Target, the anti-sigma F factor antagonist from a Thermoanaerobacterales bacterium: MDVVIIKLDHDMIKVNLKGEIDHHASLILREEIDNYIEKHRVKKILFNFKDVSFMDSSGVGMIIGRYKKLQNVGGKIGVVNLAPKIERIFQMSGLFSLISNFNDEKEAIDKL

Starting nanobody, numbered sequentially along the chain: QVQLVESGGGLVQAGGSLRLSCAASGSGFDTIIVGWYRQAPGKQRELVAVIDYLGRTKYADSVEGRSTISSDNAKNTVYLQLSSLKPEDTAVYYCNALLARSSDGDSFELYWGQGTQVTVSS

In silico complex, binder last:
């Protein structure tokens, strides 16, 4: 599991995820993203799932935890490039009630 | 341990209405998202409606305008009101809930109910 965080705007980041998002990966992602949020006063997160092959319920929890953290500052979370199997996890957990699924990064930057 | 129990299913004539209930038992949790899903024979389980802890709702296109999801937090129960029922609404209806065990926001679990049958006859 690899993560690369890229600043897209003064309060917006893209989180490039690669590999499998299991319990161990979720703990690492939580810590790295939270540190970046605090250091850079992040309000908007775009998760890029292009290279994500697997996610379990701990990955759902990681995303929800960041959503609740950002709610304190009126922030938003979006996702792009969900494979069909991963998209189904979002659907079956109800995550799309809280976060947005975009067709591509340009749409996410325009609308998030 | 948390359990979700659906109820309110049954046989109904086309054009009729049903109210499904999803009751959560157990303690020590906050409800984050509750969803209703359905599965017709030979098909994949599909979303019907969700409600989140902020009270926001979303509906599948197939039931929009004919369904209402709501919550009663005092009873730990989420309802799905279905009206103008059609034979294609025949399915087993399942609820699920994404629950938080602590206020730190990182202890989440997804639970599914056992399902309740809805059969709409013409």

All structures here are computer models, and every effect on binding is predicted from them rather than measured.

## Design 1: L110G

Q: What happens when L110G removes a side chain from the nanobody's CDR3?

A: Predicted binding is greatly reduced. Leu110 rests against the target's Ser93, and with glycine there the model finds no reliable bound arrangement. Lost packing or a floppier backbone could be responsible.

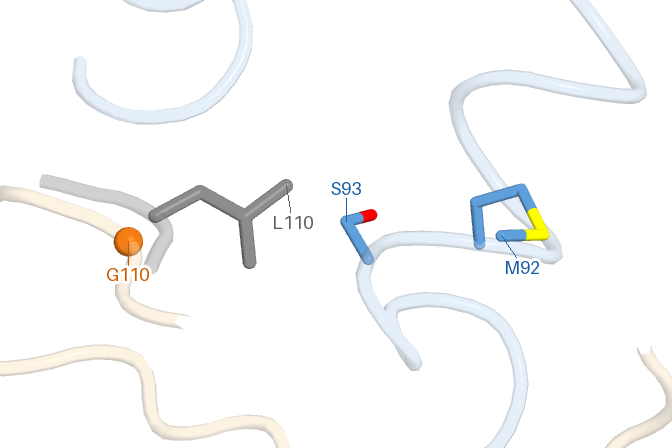
L110G near the target's Met92 and Ser93, with the old side chain gray, the new one orange and target residues blue. Only one of the repeated predictions is pictured each time, with dashes for its possible hydrogen bonds; a bond that most other predictions lack is treated as absent in the text.

## Design 2: F108T

Q: How does F108T, also in CDR3, compare with the starting nanobody?

A: It is predicted to bind more tightly. Phe108 lies against the target's Gly61 and Ile64. Threonine keeps the Ile64 contact, and the binder's Tyr53 gains one with target Leu98. A compact side chain may fit this helix surface more easily than a ring. This becomes the best design so far.

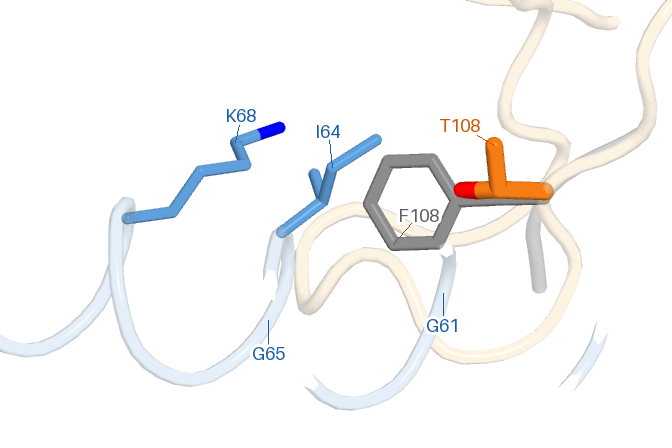
F108T with the target's Gly61, Ile64, Gly65 and Lys68.

## Design 3: Y53L

Q: What does Y53L do in CDR2?

A: It sharply reduces predicted binding. Tyr53 packs against the target's Tyr67 and Leu98, whereas leucine makes no lasting contact. The binder's Lys58 also loses its hold on target Phe96 and Ser97. The broad ring probably spans a gap that leucine cannot, so tyrosine stays.

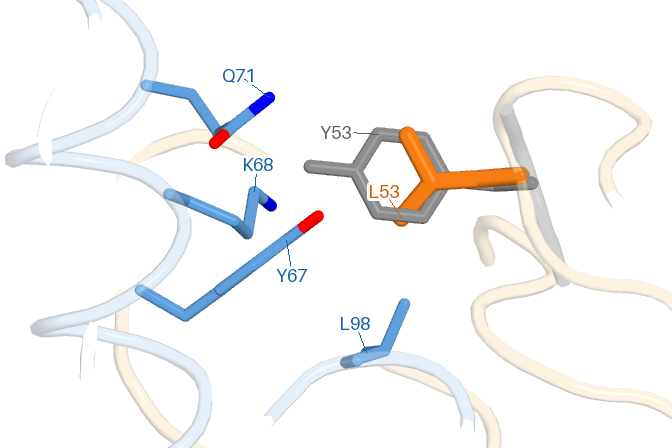
Y53L with the target's Tyr67, Lys68, Gln71 and Leu98.

## Design 4: L99V/G105P

Q: How does the CDR3 pair L99V/G105P fare?

A: Predicted binding is improved. Neither leucine nor valine at binder position 99 contacts the target consistently. Gly105 only grazes the target's Gly61 and Gly65, and proline adds light contact with Ile64 and Lys68. Proline may stiffen the loop in a useful shape, but neither substitution can be credited alone. Both join F108T in the best design so far.

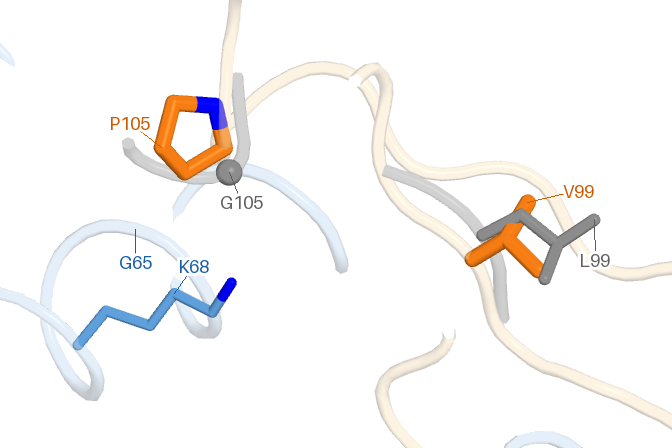
L99V/G105P with the target's Gly65 and Lys68.

## Design 5: D106N/L110M

Q: What follows from D106N/L110M, both in CDR3?

A: The nanobody is predicted to bind much more weakly. Asp106 forms salt bridges with the target's Arg30 and Arg66. Neutral asparagine still touches Arg30 and hydrogen-bonds to Arg66, but cannot pair with their charges. Met110 keeps the contact with target Ser93. Elsewhere, binder Asp104 loses its salt bridge to Arg30, and binder Asn96 its hydrogen bond to the target's Met92 backbone. Lost charge pairing is a plausible cause, though methionine may contribute.

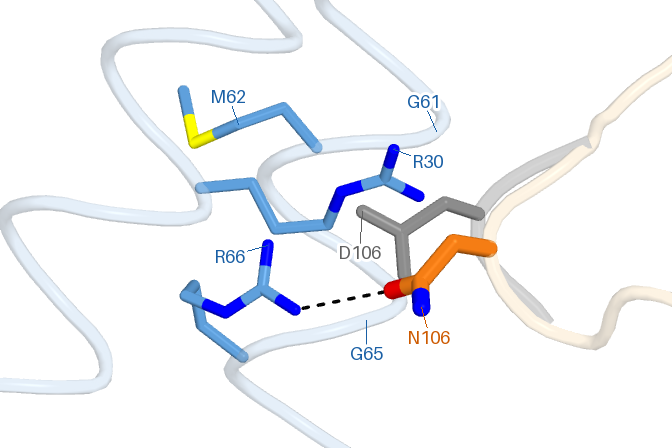
D106N with the target's Arg30, Gly61, Met62, Gly65 and Arg66.

## Design 6: L110P

Q: What if L110P places a proline in this part of CDR3?

A: Predicted binding falls steeply. Proline gives up the contact with target Ser93, and the binder's Asn96, Leu98 and Asp106 lose contacts with target Met92, Val60 and Gly61, respectively. Framework Arg45 gains packing against Met92, but the spread of losses suggests that the loop sits differently. Leucine stays.

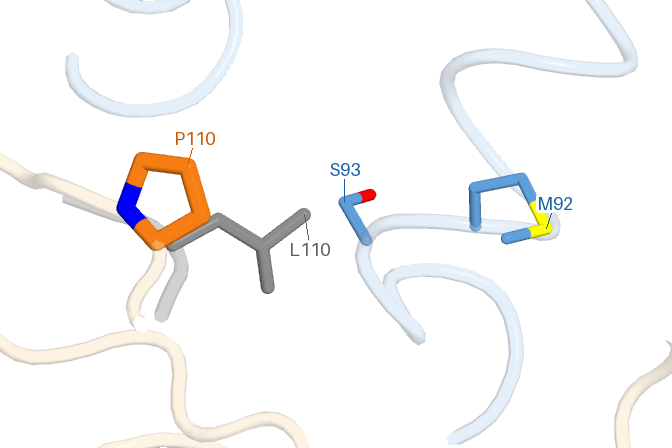
L110P with the target's Met92 and Ser93.

## Design 7: D52Q

Q: Where does D52Q in CDR2 leave the design?

A: Predicted binding is essentially unchanged. Asp52 touches the target's Leu98. The longer, neutral glutamine also reaches Ser97, while binder Lys58 loses its hydrogen bond to the target's Phe96 backbone. Gain and loss may cancel, and the substitution is not kept.

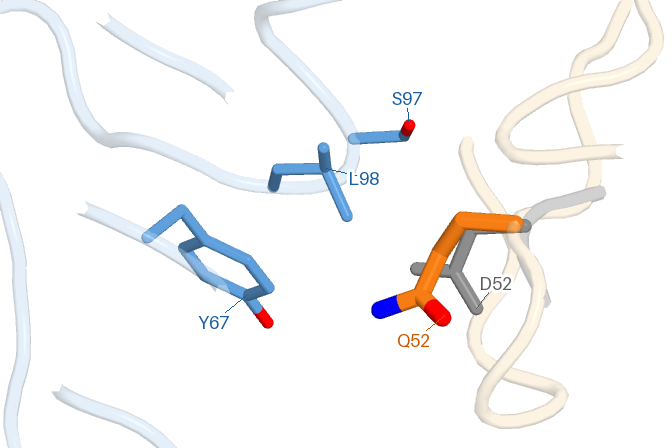
D52Q with the target's Tyr67, Ser97 and Leu98.

## Design 8: D52N

Q: And D52N, with a shorter amide at the same position?

A: This improves predicted binding. Asparagine keeps aspartate's contact with target Leu98, packs against Ser97, and hydrogen-bonds to both the backbone and side chain of that serine. Its amide can donate hydrogen bonds, which aspartate's carboxylate cannot, and it seems to be the right length where glutamine overshoots. D52N enters the best design so far.

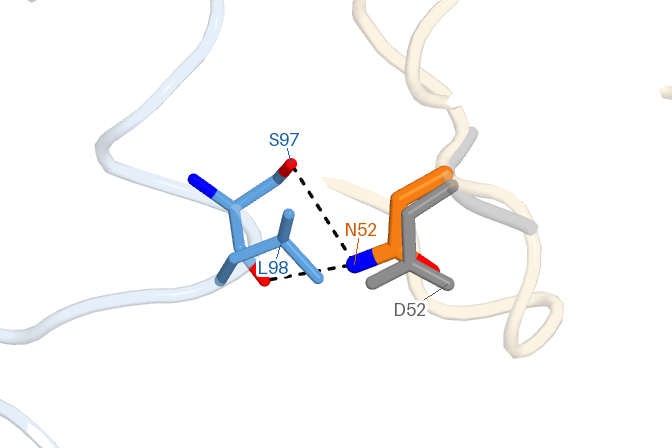
D52N with the target's Ser97 and Leu98.

## Design 9: T108V

Q: What comes of T108V, which trades a hydroxyl for a methyl in CDR3?

A: Predicted binding stays about the same. Thr108 now packs against the target's Gly61 and Ile64 and hydrogen-bonds to the Gly61 backbone. Valine packs against Val60 and Gly61 without that bond, and binder Asn52 loses its bond to the target's Ser97 side chain. Compact shape appears to matter more here than the hydroxyl. Threonine is retained.

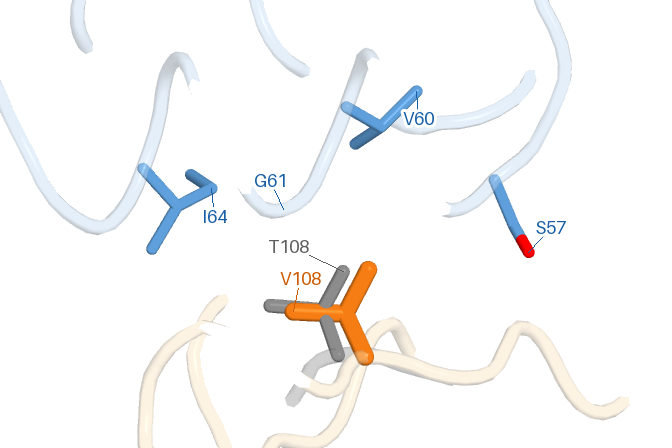
T108V with the target's Ser57, Val60, Gly61 and Ile64.

## Design 10: Y53L/L98M

Q: How does Y53L/L98M, spanning CDR2 and CDR3, perform?

A: Much weaker binding is predicted. Leu53 again loses tyrosine's contacts with target Tyr67 and Leu98, and neighboring Leu54 also lets go of Tyr67. The binder's own Leu98 packs against target Val60 and Ile64, while methionine keeps only Ile64. Y53L alone already carries a large penalty, so methionine's share is unclear.

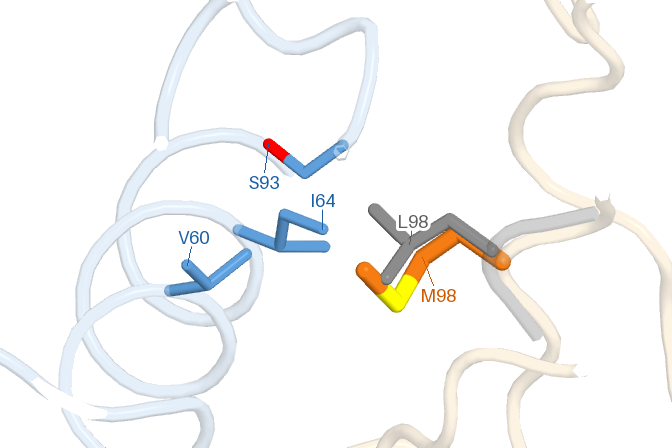
L98M with the target's Val60, Ile64 and Ser93.

## Design 11: N52Q/D106S

Q: What is the effect of N52Q/D106S, in the same loops?

A: Predicted binding is strongly reduced. Gln52 packs against target Ser97 and Leu98 but lacks asparagine's hydrogen bonds. Ser106 offers a hydrogen bond to target Arg30 in place of the salt bridges to Arg30 and Arg66, and binder Asp104 loses its salt bridge too. Both substitutions give up polar interactions, so both may contribute. Neither is kept.

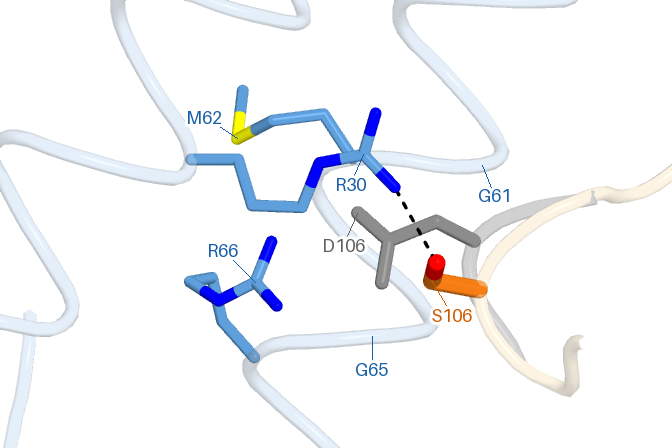
D106S with the target's Arg30, Gly61, Met62, Gly65 and Arg66.

## Design 12: P105A

Q: What does P105A do to the CDR3 loop?

A: It leaves predicted binding about where it was. Pro105 now packs against the target's Lys68, while alanine only brushes Gly61, Ile64, Gly65 and Lys68. The proline ring therefore seems dispensable. Alanine also restricts the backbone more than glycine does, which may be enough. Proline remains.

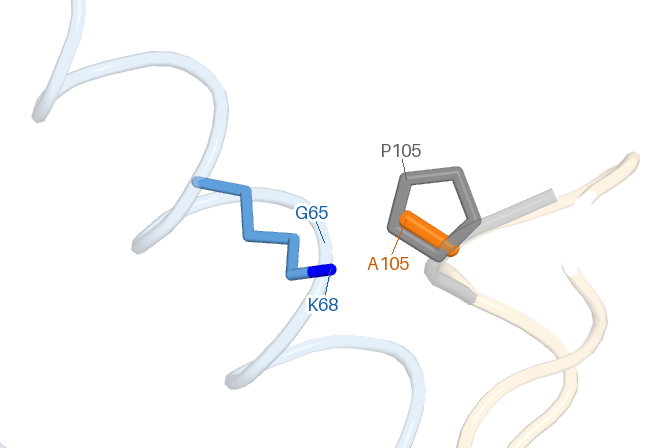
P105A with the target's Gly65 and Lys68.

## Design 13: I33R

Q: How does the nanobody respond to I33R in CDR1?

A: Predicted binding drops drastically. Ile33 sits against the target's loop residue Gly94 and nearby Leu98, and with arginine no dependable complex emerges. A long, charged side chain probably cannot be accommodated against this close, nonpolar patch.

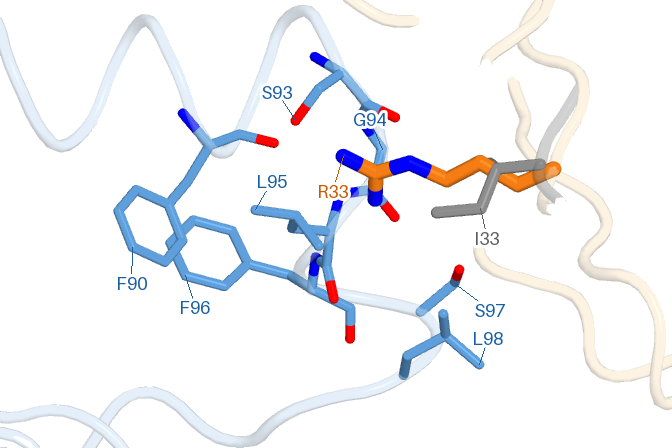
I33R laid onto the earlier design's pose, with the target's Phe90 and Ser93 through Leu98.

## Design 14: L110F

Q: What about L110F, which puts an aromatic ring in CDR3?

A: It is predicted to bind more weakly. Phenylalanine keeps the contact with target Ser93 and adds Ser57. However, the binder's Tyr37 and Asn96 lose hydrogen bonds to the target backbone at Gln91 and Met92, respectively. Despite new contacts from binder Arg45 and Thr108, the ring may nudge the partners out of their preferred alignment.

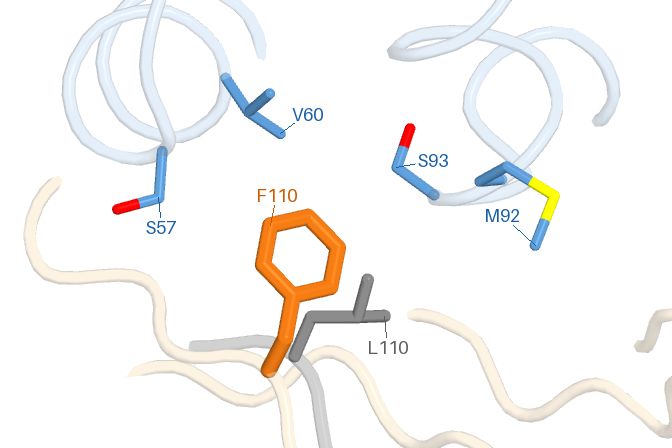
L110F with the target's Ser57, Val60, Met92 and Ser93.

## Design 15: L110A

Q: And L110A, which leaves just a methyl group there?

A: Predicted binding is reduced. Alanine makes no steady contact with the target, the same backbone hydrogen bonds from Tyr37 and Asn96 disappear, and binder Leu98 loses target Val60. With both smaller and larger residues disfavored, leucine seems to act as a well-fitted spacer.

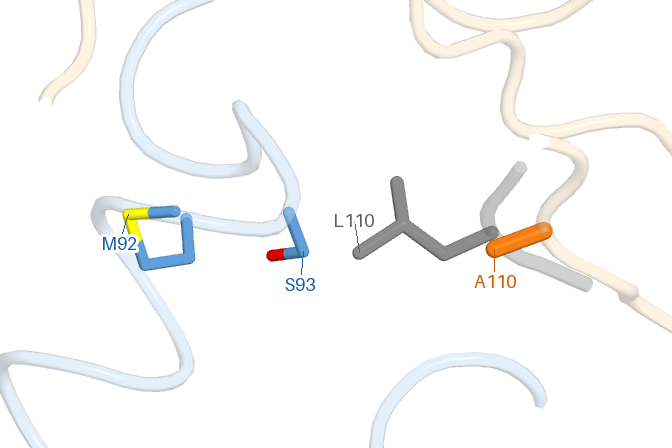
L110A with the target's Met92 and Ser93.

## Design 16: I33Y/D106L

Q: What results from I33Y/D106L, in CDR1 and CDR3?

A: Predicted binding is severely reduced. The model cannot place this variant reliably, so its contacts are unknown. Tyrosine may crowd the target's Gly94 and Leu98, where isoleucine fits, and leucine cannot replace aspartate's salt bridges to target Arg30 and Arg66. Either could explain the result.

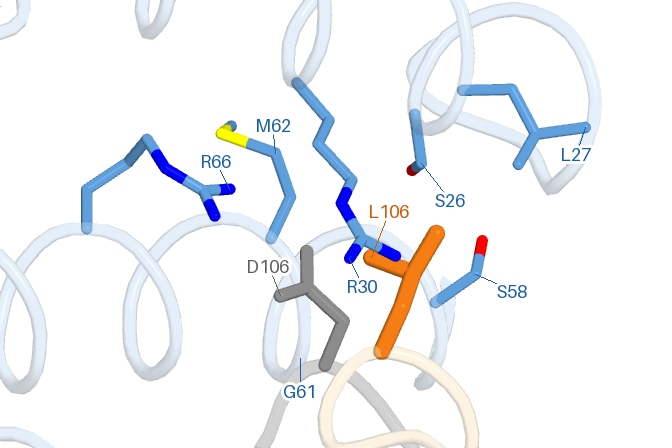
D106L with the target's Ser26, Leu27, Arg30, Ser58, Gly61, Met62 and Arg66.

## Design 17: R56W

Q: How does R56W in CDR2 turn out?

A: Weaker binding is predicted. Arginine and tryptophan both only skim the target's Tyr67 and Ser97, so the contacts do not explain the difference. Arginine stays.

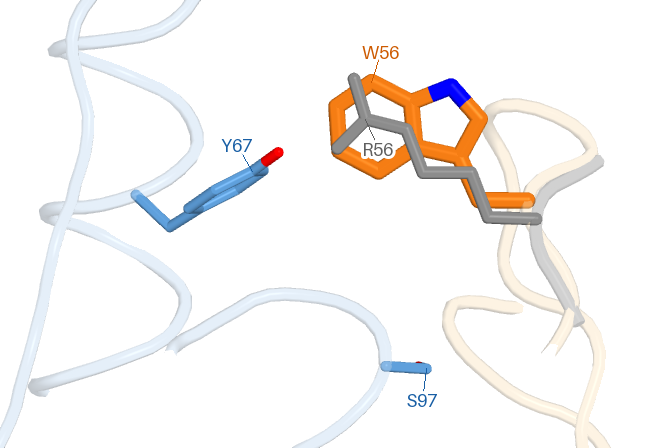
R56W with the target's Tyr67 and Ser97.

## Design 18: V50L/L110W

Q: What happens when V50L/L110W enlarges side chains in CDR2 and CDR3?

A: The design is predicted to bind far more weakly. Leu50, like valine, only grazes target Gly94 and Ser97. Trp110 reaches beyond target Ser93 to Ser57 and Val60, but framework Tyr37 and Arg45 lose their hydrogen bonds to target Gln91 and Arg88. This resembles the apparent crowding by phenylalanine, although V50L may add to it.

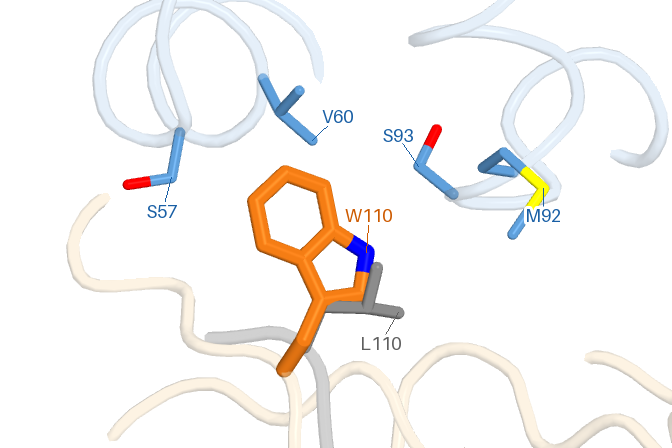
L110W with the target's Ser57, Val60, Met92 and Ser93.

## Design 19: R56Y/L110Y

Q: What does R56Y/L110Y do, with a tyrosine in each of those loops?

A: It greatly reduces predicted binding. Tyr56 retains only a faint contact with target Ser97, and Tyr110 packs against Ser57 as well as Ser93. The binder's Asn52 and Asn96 lose hydrogen bonds to target Ser97 and Met92, and Thr108 loses Ile64. Other aromatic residues are unfavorable singly at each position, so both substitutions may contribute.

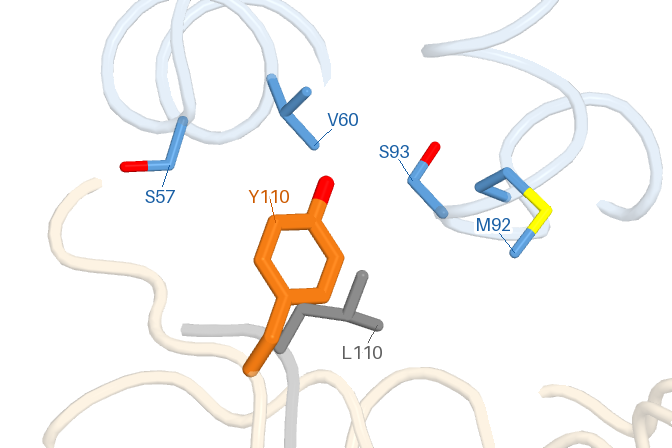
L110Y with the target's Ser57, Val60, Met92 and Ser93.

## What the target wants

The best design overall is Design 8, carrying D52N/L99V/G105P/F108T. It has a confidently modelled interface and is predicted to bind much more tightly than the starting nanobody.

Its sequence: QVQLVESGGGLVQAGGSLRLSCAASGSGFDTIIVGWYRQAPGKQRELVAVINYLGRTKYADSVEGRSTISSDNAKNTVYLQLSSLKPEDTAVYYCNALVARSSDPDSTELYWGQGTQVTVSS

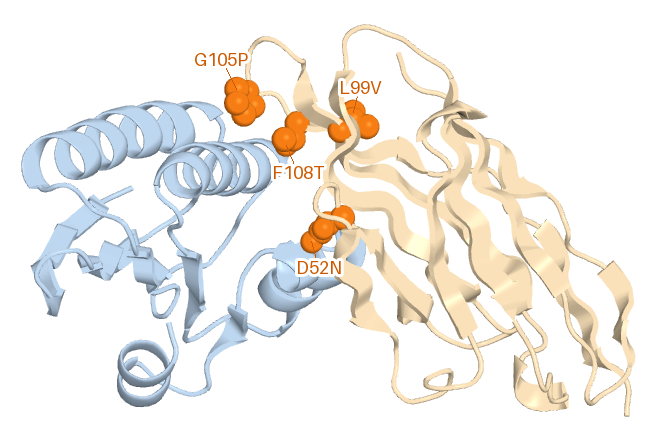
The final complex, with the target pale blue, the binder pale orange and side chains that differ from the start as orange spheres.

Around the target's Gly94, Ser97, Leu98 and Tyr67, the predictions favor nonpolar Ile33, the short amide of Asn52 and the aromatic ring of Tyr53. Along the helix bearing target Val60, Gly61 and Ile64, the favored design has leucine at binder position 98 and compact threonine at 108, where valine does about as well. Proline and alanine are similarly acceptable at 105.

Target Arg30 and Arg66 appear to call for the negative charge of Asp106, supported by Asp104, although Asp106 is only ever replaced alongside another substitution. Against target Ser93, the predictions favor Leu110, together with the hydrogen bonds from binder Tyr37 and Asn96 to the backbone at target Gln91 and Met92.

The predictions argue against arginine at binder position 33, leucine at 53, tryptophan at 56, and small, proline or aromatic residues at 110. Extra contact from a larger side chain is no gain when it comes with the loss of hydrogen bonds elsewhere.